Reshaping a Minibinder for Ribosomal Protein uL10

The surface this binder covers is mostly helical, a stretch of nonpolar and aromatic side chains with charged residues among them. It belongs to the large ribosomal subunit protein uL10 from Campylobacterota.

Target sequence: MTKNEKNEIIVELSKEFENSNAIVVADYKGTTHKQLEELRTMAKQNEVTVRVAKNSLVNLALEKAKLEKLELIQTNIFLWSEDQISACKVADKFSTEYKDSFFIKTGTIEKKTASLETIEAFAKLPSRDELLGMLAATWMAPLTNWTIGLDALRKSKEESA

Starting minibinder, 86 residues: DDLIDIFIRFLRRRPPVIAQQLAAALDDDDDDDDDEDDFEDEFRENMREFLDDVEDDDDHNPEKIEIMELIFRVVFKIFIDYLKKR

Folding the sequences together gives this model.
């Protein structure tokens, strides 16, 4: 790989990492080509980017994106997404299905280094869209809808009558 | 308790600090950069007080609490970012 080819990869990865709020690092050594195709399909459906890359290039790209360098050893596959949840969910789901050949090591969430435990916790959250729906229904109604709350009470009386 | 259920209970508590943080986010402007550190500290303290009240177990795991605080902060940020786009 030439110096120019390495630099092009670093610049490309850096741009991707700047726009990412979750990056997950996993060991894929025992994973078959068919299993990797399943991962890439699942990732694409969830707007998660998946790429095999050399650790040194990834750390240079992280540094260029002003992110913390990661302790990367052995061969790794990298998953990332713009939101904080999707990459974690895809990696965790695949790791659960293929426990013997794919496992999560470390990553970055919200521009900060994240442990395996943290990534697994984020994987258990609802998707971003589900979470926004739950929050809007649960949290905003009392704050923004005192007028709507009064109207809902009026309608409830009309239906009960 | 499911983690999501606990998080929703935290949001529904509506302490004065959380209501103030929401009002500031809806205003879409922090006038002073120094206020960002103060908001984060106040939010963190309110979360810890709530988690201590709700998670009254014999097994107090500080690492689990810190992960939950990070999750709550991230979810809150997602919600604030959504409201700012409205």
């Amino acid at each position: 790989m030439t110096k120019n080819e390495k630099n092009e990869i670093i610049v490309e990865l850096s741009k991707e990492f700047e726009n990412s709020n979750a990056i997950v690092v996993a060991d894929y050594k025992g994973t078959t080509h068919k299993q990797l195709e399943e991962l890439r399909t699942m990732a694409k459906q969830n707007e998660v980017t998946v790429r095999v890359a050399k650790n040194s290039l990834v750390n240079l790209a992280l540094e260029k994106a002003k992110l913390e360098k990661l302790e990367l050893i052995q061969t790794n596959i990298f998953l990332w997404s713009e939101d904080q949840i999707s990459a974690c969910k895809v990696a965790d789901k695949f790791s659960t299905e293929y426990k013997d050949s794919f496992f999560i090591k470390t990553g970055t969430i919200e521009k900060k280094t994240a442990s395996l435990e943290t990534i697994e916790a984020f994987a258990k959250l609802p998707s971003r869209d589900e979470l926004l729906g739950m929050l809007a229904a649960t949290w905003m109604a009392p704050l923004t809808n005192w007028t709507i709350g009064l109207d809902a009470l009026r309608k409830s009386k009309e239906e009960s009558a | 308790d499911d983690l999501i259920d606990i998080f929703i209970r935290f949001l529904r508590r509506r302490p004065p600090v959380i209501a103030q943080q929401l009002a500031a986010a809806l205003d879409d402007d922090d006038d002073d950069d120094d206020d960002e550190d103060d908001f984060e500290d106040e939010f963190r303290e309110n979360m810890r007080e709530f988690l201590d009240d709700v998670e009254d177990d014999d097994d107090h795991n500080p690492e689990k609490i810190e992960i939950m605080e990070l999750i709550f902060r991230v979810v809150f940020k997602i919600f604030i970012d959504y409201l700012k786009k409205r």

Binder helix 4 supplies most of the starting interface, lying against target residues that include Phe122, Leu131, Leu132 and Met140. Binder helix 1 meets target Pro126, Met134, Leu135, Thr138 and Trp139. All structures here are computed, and every effect on binding is a prediction drawn from them, not a measurement. Each variant carries two mutations in the binder and is compared with the baseline, the best design up to that point.

Variant 1. Leu11Asn/Leu83Met replaces a helix 1 leucine resting on target Trp139 and a helix 4 leucine resting on target Met140. With these mutations, the binder is predicted to grip the target less well, and the baseline stands. No reliable bound arrangement emerges. Polar asparagine is plausibly a poor partner for a nonpolar surface, though either mutation could be responsible.

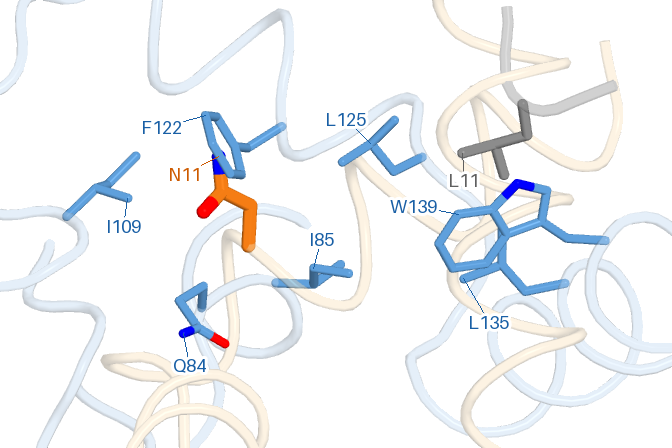
Leu11Asn overlaid on the earlier pose, with the old side chain gray, the new one orange and target residues, including Leu135 and Trp139, blue. In every panel, a dashed line is a polar contact in that particular model; some don't hold up in repeat predictions, and the text doesn't count them.

Variant 2. Ile18Met/Leu70Met alters a helix 2 residue with no stable target contact and a helix 4 residue lying against target Phe122. The pair does not appreciably move predicted binding and is not kept. In a shifted pose, Met18 reaches target Trp139, while Met70 touches target Ile109 as well as Phe122. Added contacts alone evidently need not improve a design.

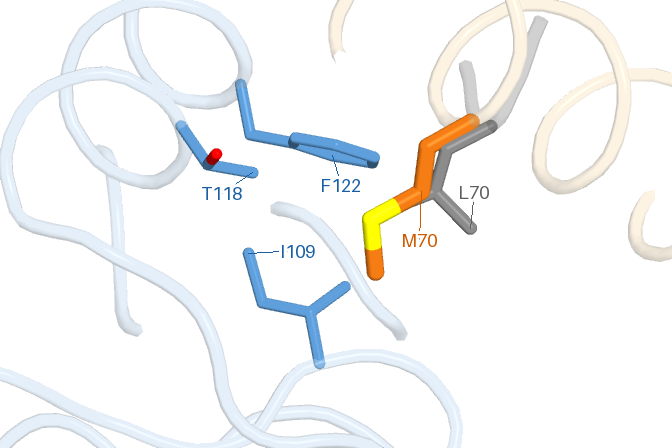
Leu70Met beside target Ile109, Thr118 and Phe122.

Variant 3. Phe79Met/Tyr82Gln exchanges two aromatic residues of helix 4. Phe79 covers target Leu135, Trp139 and Met140, and Tyr82 meets target Leu132. The computed call is that binding is down, so the baseline is unchanged. The variant cannot be placed with confidence, but a flexible methionine and a polar glutamine may cover this hydrophobic patch less well than the rings do.

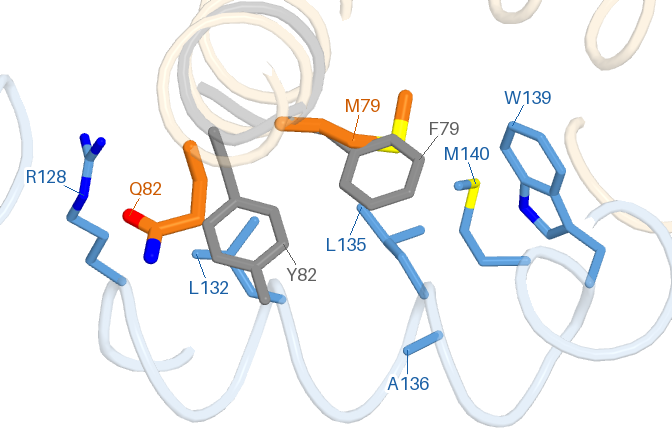
Phe79Met/Tyr82Gln with target Leu132, Leu135, Trp139 and Met140.

Variant 4. Ile4Ala/Phe7Leu acts on helix 1, where Ile4 contacts target Pro126 and Met134, and Phe7 contacts target Leu135. In silico, the change should raise affinity, and this variant becomes the baseline. Ala4 settles against target Lys124 and Leu125, while Leu7 only grazes target Leu125 and Leu131. The binder shifts, bringing its Phe10 and Phe43 onto target Trp139 and taking its Leu22 off target Leu143. The smaller side chains probably allow a better overall seating.

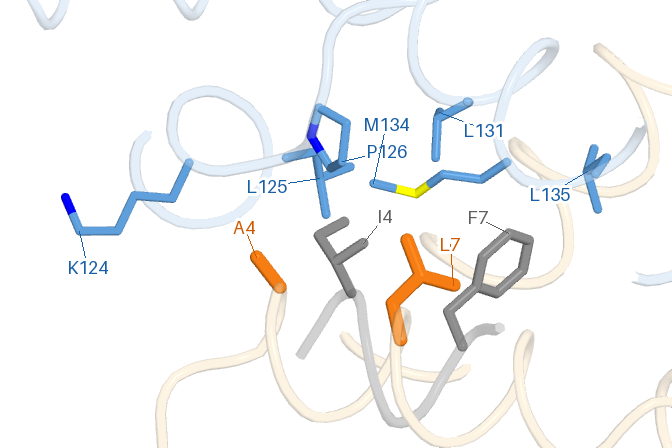
Ile4Ala/Phe7Leu with target Lys124, Leu125, Pro126, Met134 and Leu135.

Variant 5. Phe43Val/Tyr82Ala replaces a helix 3 ring touching target Trp139 and the helix 4 ring touching target Leu132. With both mutations, the binder is expected to grip about as well as before, and neither is retained. Val43 has no lasting contact, but Ala82 still meets target Leu132, and binder Leu22 moves onto target Trp139. Neither ring appears essential in this setting.

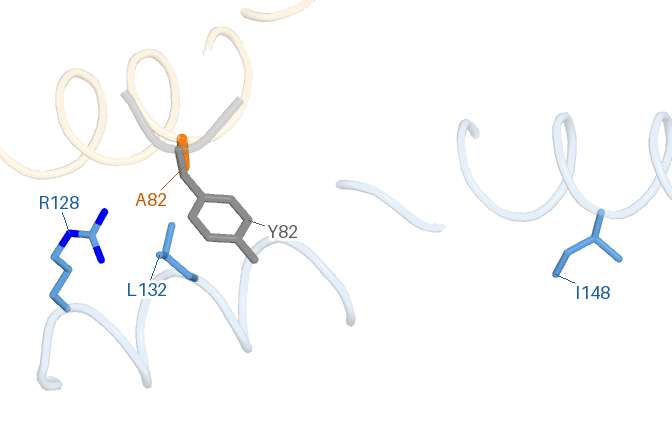
Tyr82Ala near target Arg128, Leu132 and Ile148.

Variant 6. Ile71Met/Ile78Leu changes two helix 4 isoleucines, the first against target Phe122 and Leu125, the second against target Leu132. The combination improves predicted binding and is carried forward. Met71 adds target Ala121 to the existing contacts, and Leu78 brushes target Gln84, Ile85, Arg128 and Leu132. As the pose adjusts, binder Leu3, Arg12 and Phe76 meet target Ala121, Met134 and Trp139, respectively, while binder Phe10 and Phe43 leave that tryptophan. Unbranched methionine may fit its site better, and both new residues generally suit a helix better than isoleucine.

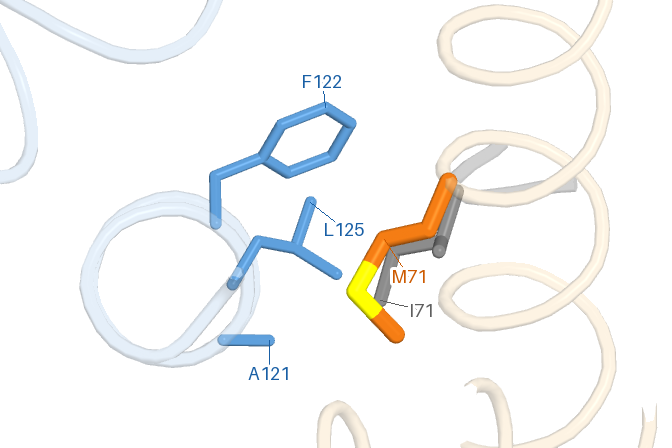
Ile71Met with target Ala121, Phe122 and Leu125.

Variant 7. Leu78Tyr/Tyr82Trp replaces the leucine lightly touching the site around target Gln84, along with the tyrosine on target Leu132. Here the prediction is that binding is up, and both mutations join the baseline. Tyr78 forms hydrogen bonds with target Gln84, including its backbone, and lies against target Arg128, Leu131 and Leu132. Trp82 spans target Leu132, Ala136 and Met140. A polar anchor and broader nonpolar cover may both contribute.

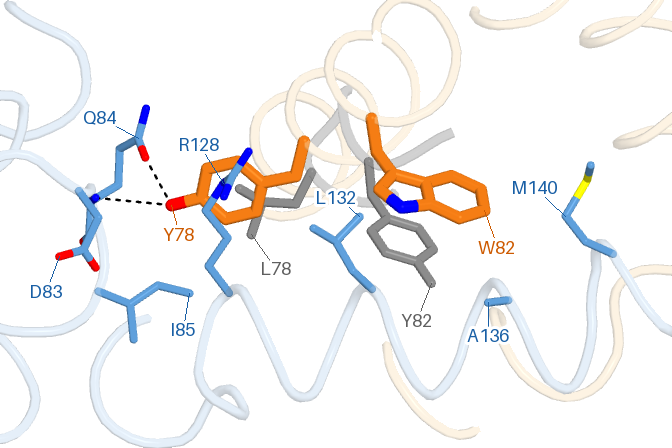
Leu78Tyr/Tyr82Trp with target Gln84, Arg128, Leu132, Ala136 and Met140.

Variant 8. Met71Ile/Tyr78Lys changes the methionine on target Ala121, Phe122 and Leu125 and the tyrosine bonded to target Gln84. In silico, this should lower affinity sharply, so the baseline holds. No dependable pose is found. Lysine lacks the ring and would put a positive charge near target Arg128, and the return to isoleucine may add to the cost.

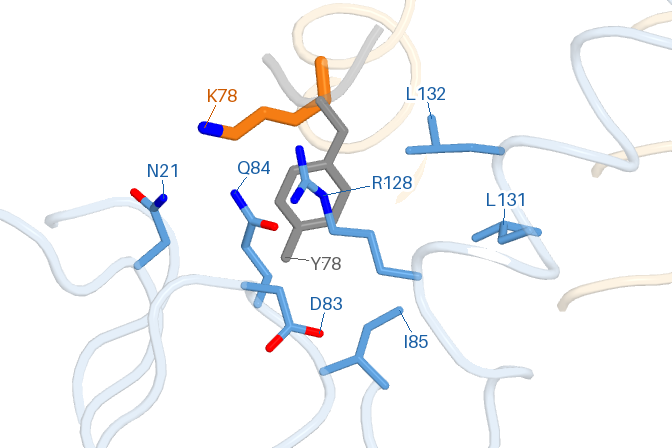
Tyr78Lys with target Gln84, Ile85, Arg128 and Leu131.

Variant 9. Leu70Asp/Phe79Arg replaces the leucine against target Glu110 and Phe122 and the ring against target Leu135, Trp139 and Met140. With these mutations, the modelled grip is far weaker, and the variant is set aside. Its placement is uncertain, but the chemistry suggests two penalties: aspartate could repel target Glu110, and arginine would carry a charge into a hydrophobic patch.

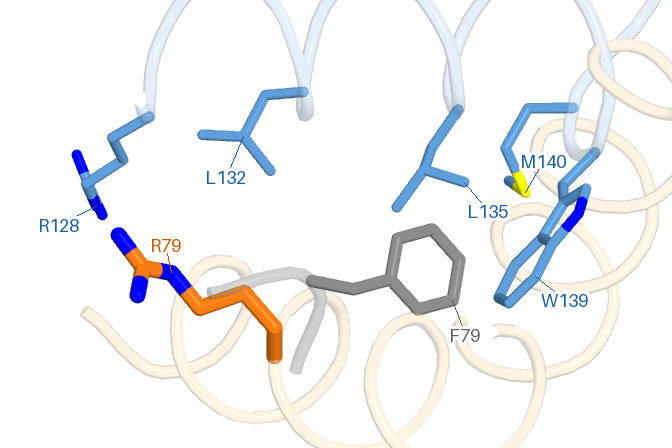
Phe79Arg overlaid on the earlier pose, with target Leu135, Trp139 and Met140.

Variant 10. Leu3Gln/Pro16Asp alters residues in helices 1 and 2, neither of which steadily touches the target in the current baseline. The pair leaves predicted binding about where it was and is not adopted. Gln3 just reaches target Glu117, and Asp16 remains without a partner, so both positions are probably peripheral. Binder Phe79 and Trp82 lose contact with target Met140 at no evident cost.

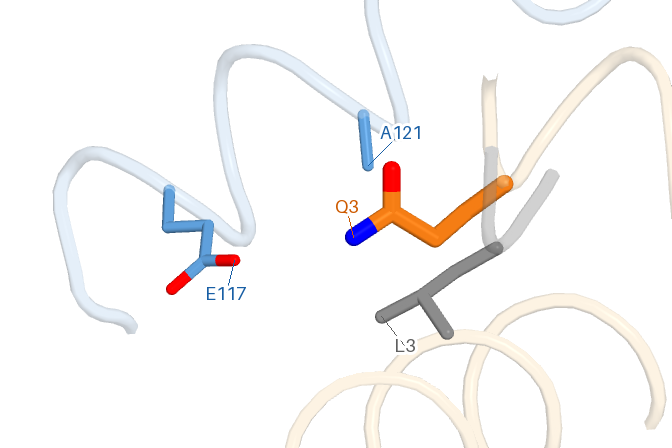
Leu3Gln near target Glu117 and Ala121.

Variant 11. Ala4Val/Leu70Ile changes the alanine on target Lys124 and Leu125 and the leucine on target Glu110 and Phe122. The call is that computed binding is down, and the baseline remains. Val4 keeps the same partners, but Ile70 loses target Glu110, and binder Leu11 leaves target Met134. Both new side chains branch next to the backbone, which may hinder close packing of these helices.

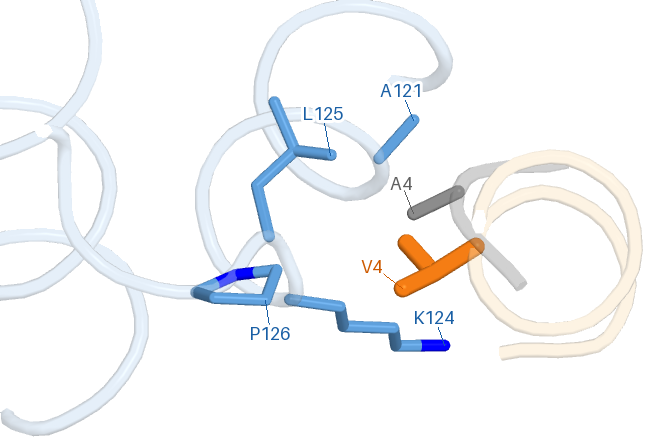
Ala4Val with target Ala121, Lys124, Leu125 and Pro126.

Variant 12. Pro16Arg/Arg86Gln changes a helix 2 proline and the binder's last residue, neither in stable contact with the target. In silico, affinity should rise, and the variant becomes the baseline. The new residues make no steady contact either. The pose shifts, with binder Leu11 and Phe43 losing their packing against target Met134 and Trp139, respectively. The contacts do not explain this gain.

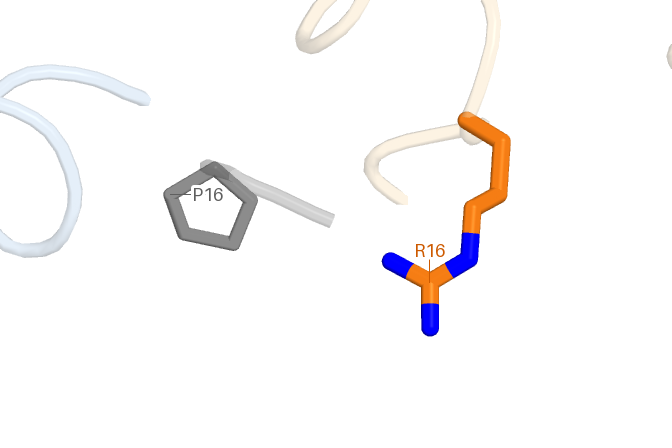
Pro16Arg, with the old binder overlaid on the new pose and no target residue near enough to draw.

Variant 13. Pro15Ile/Asp27Ala alters two loop residues, a proline that grazes target Trp139 and an aspartate with no regular target partner. The change impairs predicted binding and is dropped. Ile15 meets target Leu135 and Thr138 in a shifted pose. Binder Ala19, Ala23 and Leu83 replace Ile18 on target Trp139, and binder Leu3 leaves target Ala121. The rearrangement may cost more than the new contacts return.

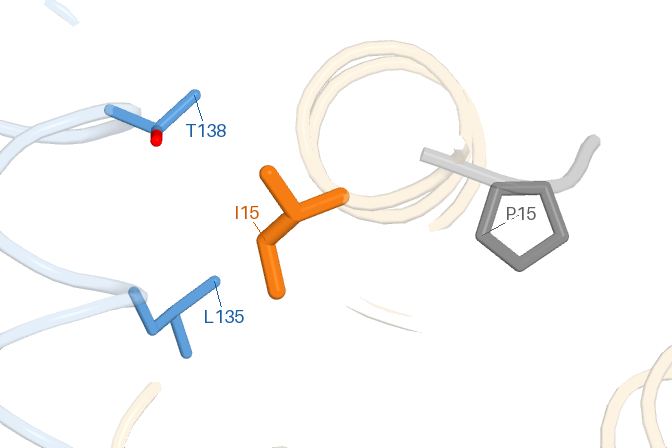
Pro15Ile near target Leu135 and Thr138, with the old binder overlaid on the new pose.

Variant 14. Ile8Trp/Met71Val replaces a helix 1 isoleucine on target Pro126 and Met134 and the methionine on target Ala121, Phe122 and Leu125. With this pair, the binder is predicted to grip far less well, so the baseline is kept. Trp8 lies against target Met134 and Thr138, Val71 falls short of target Ala121, and binder Ala4 and Arg12 lose their contacts. The bulky indole may displace helix 1 while valine underfills its site.

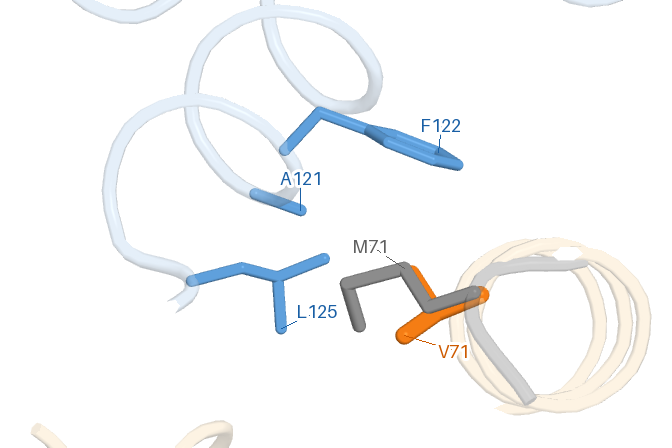
Met71Val with target Ala121, Phe122 and Leu125.

Variant 15. Ala4Leu/Tyr78Phe changes the alanine against target Lys124 and Leu125 and the tyrosine bonded to target Gln84. The computed verdict is that binding is far down, and neither mutation is kept. Phe78 preserves the ring's packing but, lacking a hydroxyl, loses the hydrogen bonds. Leu4 moves onto target Pro126, which binder Ile8 vacates as the pose shifts. Lost anchoring and crowding at helix 1 are both plausible causes.

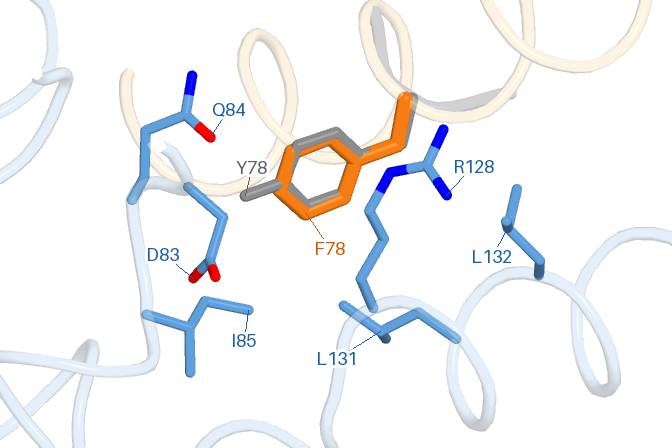
Tyr78Phe with target Gln84, Ile85, Arg128 and Leu131.

Variant 16. Asp2Ile/Leu11Asn replaces an aspartate that skims target Lys124 and a leucine in light contact with target Met134, Leu135, Thr138 and Trp139. In silico, affinity should fall steeply, and the baseline stands. No trustworthy pose results. Asn11 has now accompanied a loss with two different partner mutations, which suggests, without proving, that this position needs a nonpolar side chain.

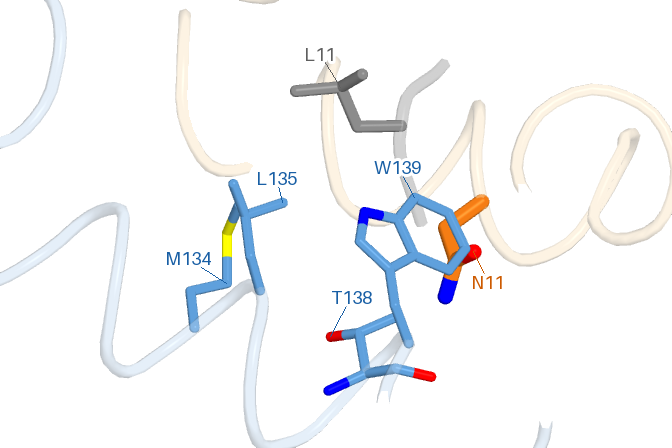
Leu11Asn overlaid on the earlier pose, with target Met134, Leu135, Thr138 and Trp139.

The best design is variant 12, which carries Ile4Ala/Phe7Leu/Pro16Arg/Ile71Met/Ile78Tyr/Tyr82Trp/Arg86Gln relative to the start. Its interface is modelled with confidence, and its predicted binding is far better than that of the starting design.

Final sequence: DDLADILIRFLRRRPRVIAQQLAAALDDDDDDDDDEDDFEDEFRENMREFLDDVEDDDDHNPEKIEIMELMFRVVFKYFIDWLKKQ

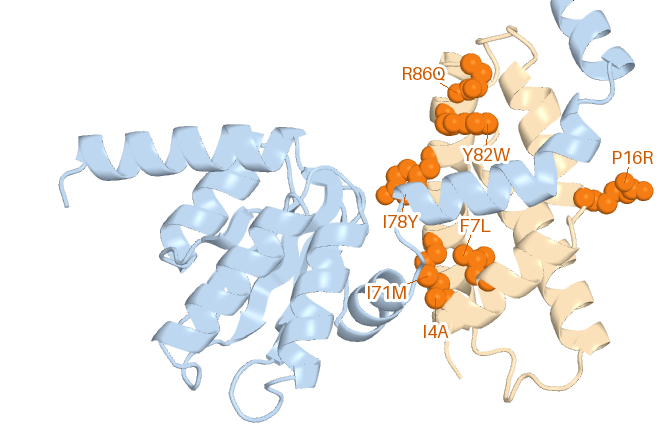
The final complex, with the target pale blue, the binder pale orange and side chains that differ from the start as orange spheres.

Because the mutations come in pairs, the preference at any one position is an inference. On binder helix 4, the predictions favor leucine or methionine at 70 against target Phe122, methionine at 71 reaching target Ala121, and tyrosine at 78 hydrogen bonding to target Gln84. They also favor phenylalanine at 79 over target Leu135, Trp139 and Met140. Tryptophan suits position 82, although alanine is tolerated in an earlier background. Binder Lys77 forms a salt bridge with target Glu110, whose contribution is untested.

On binder helix 1, the predictions favor a small alanine at 4 and medium-sized nonpolar side chains at 7, 8 and 11. They disfavor added bulk at 4 or 8, asparagine at 11, branching next to the backbone at 70 or 71, loss of the hydroxyl at 78, and the charged replacements tried at 70, 78 and 79.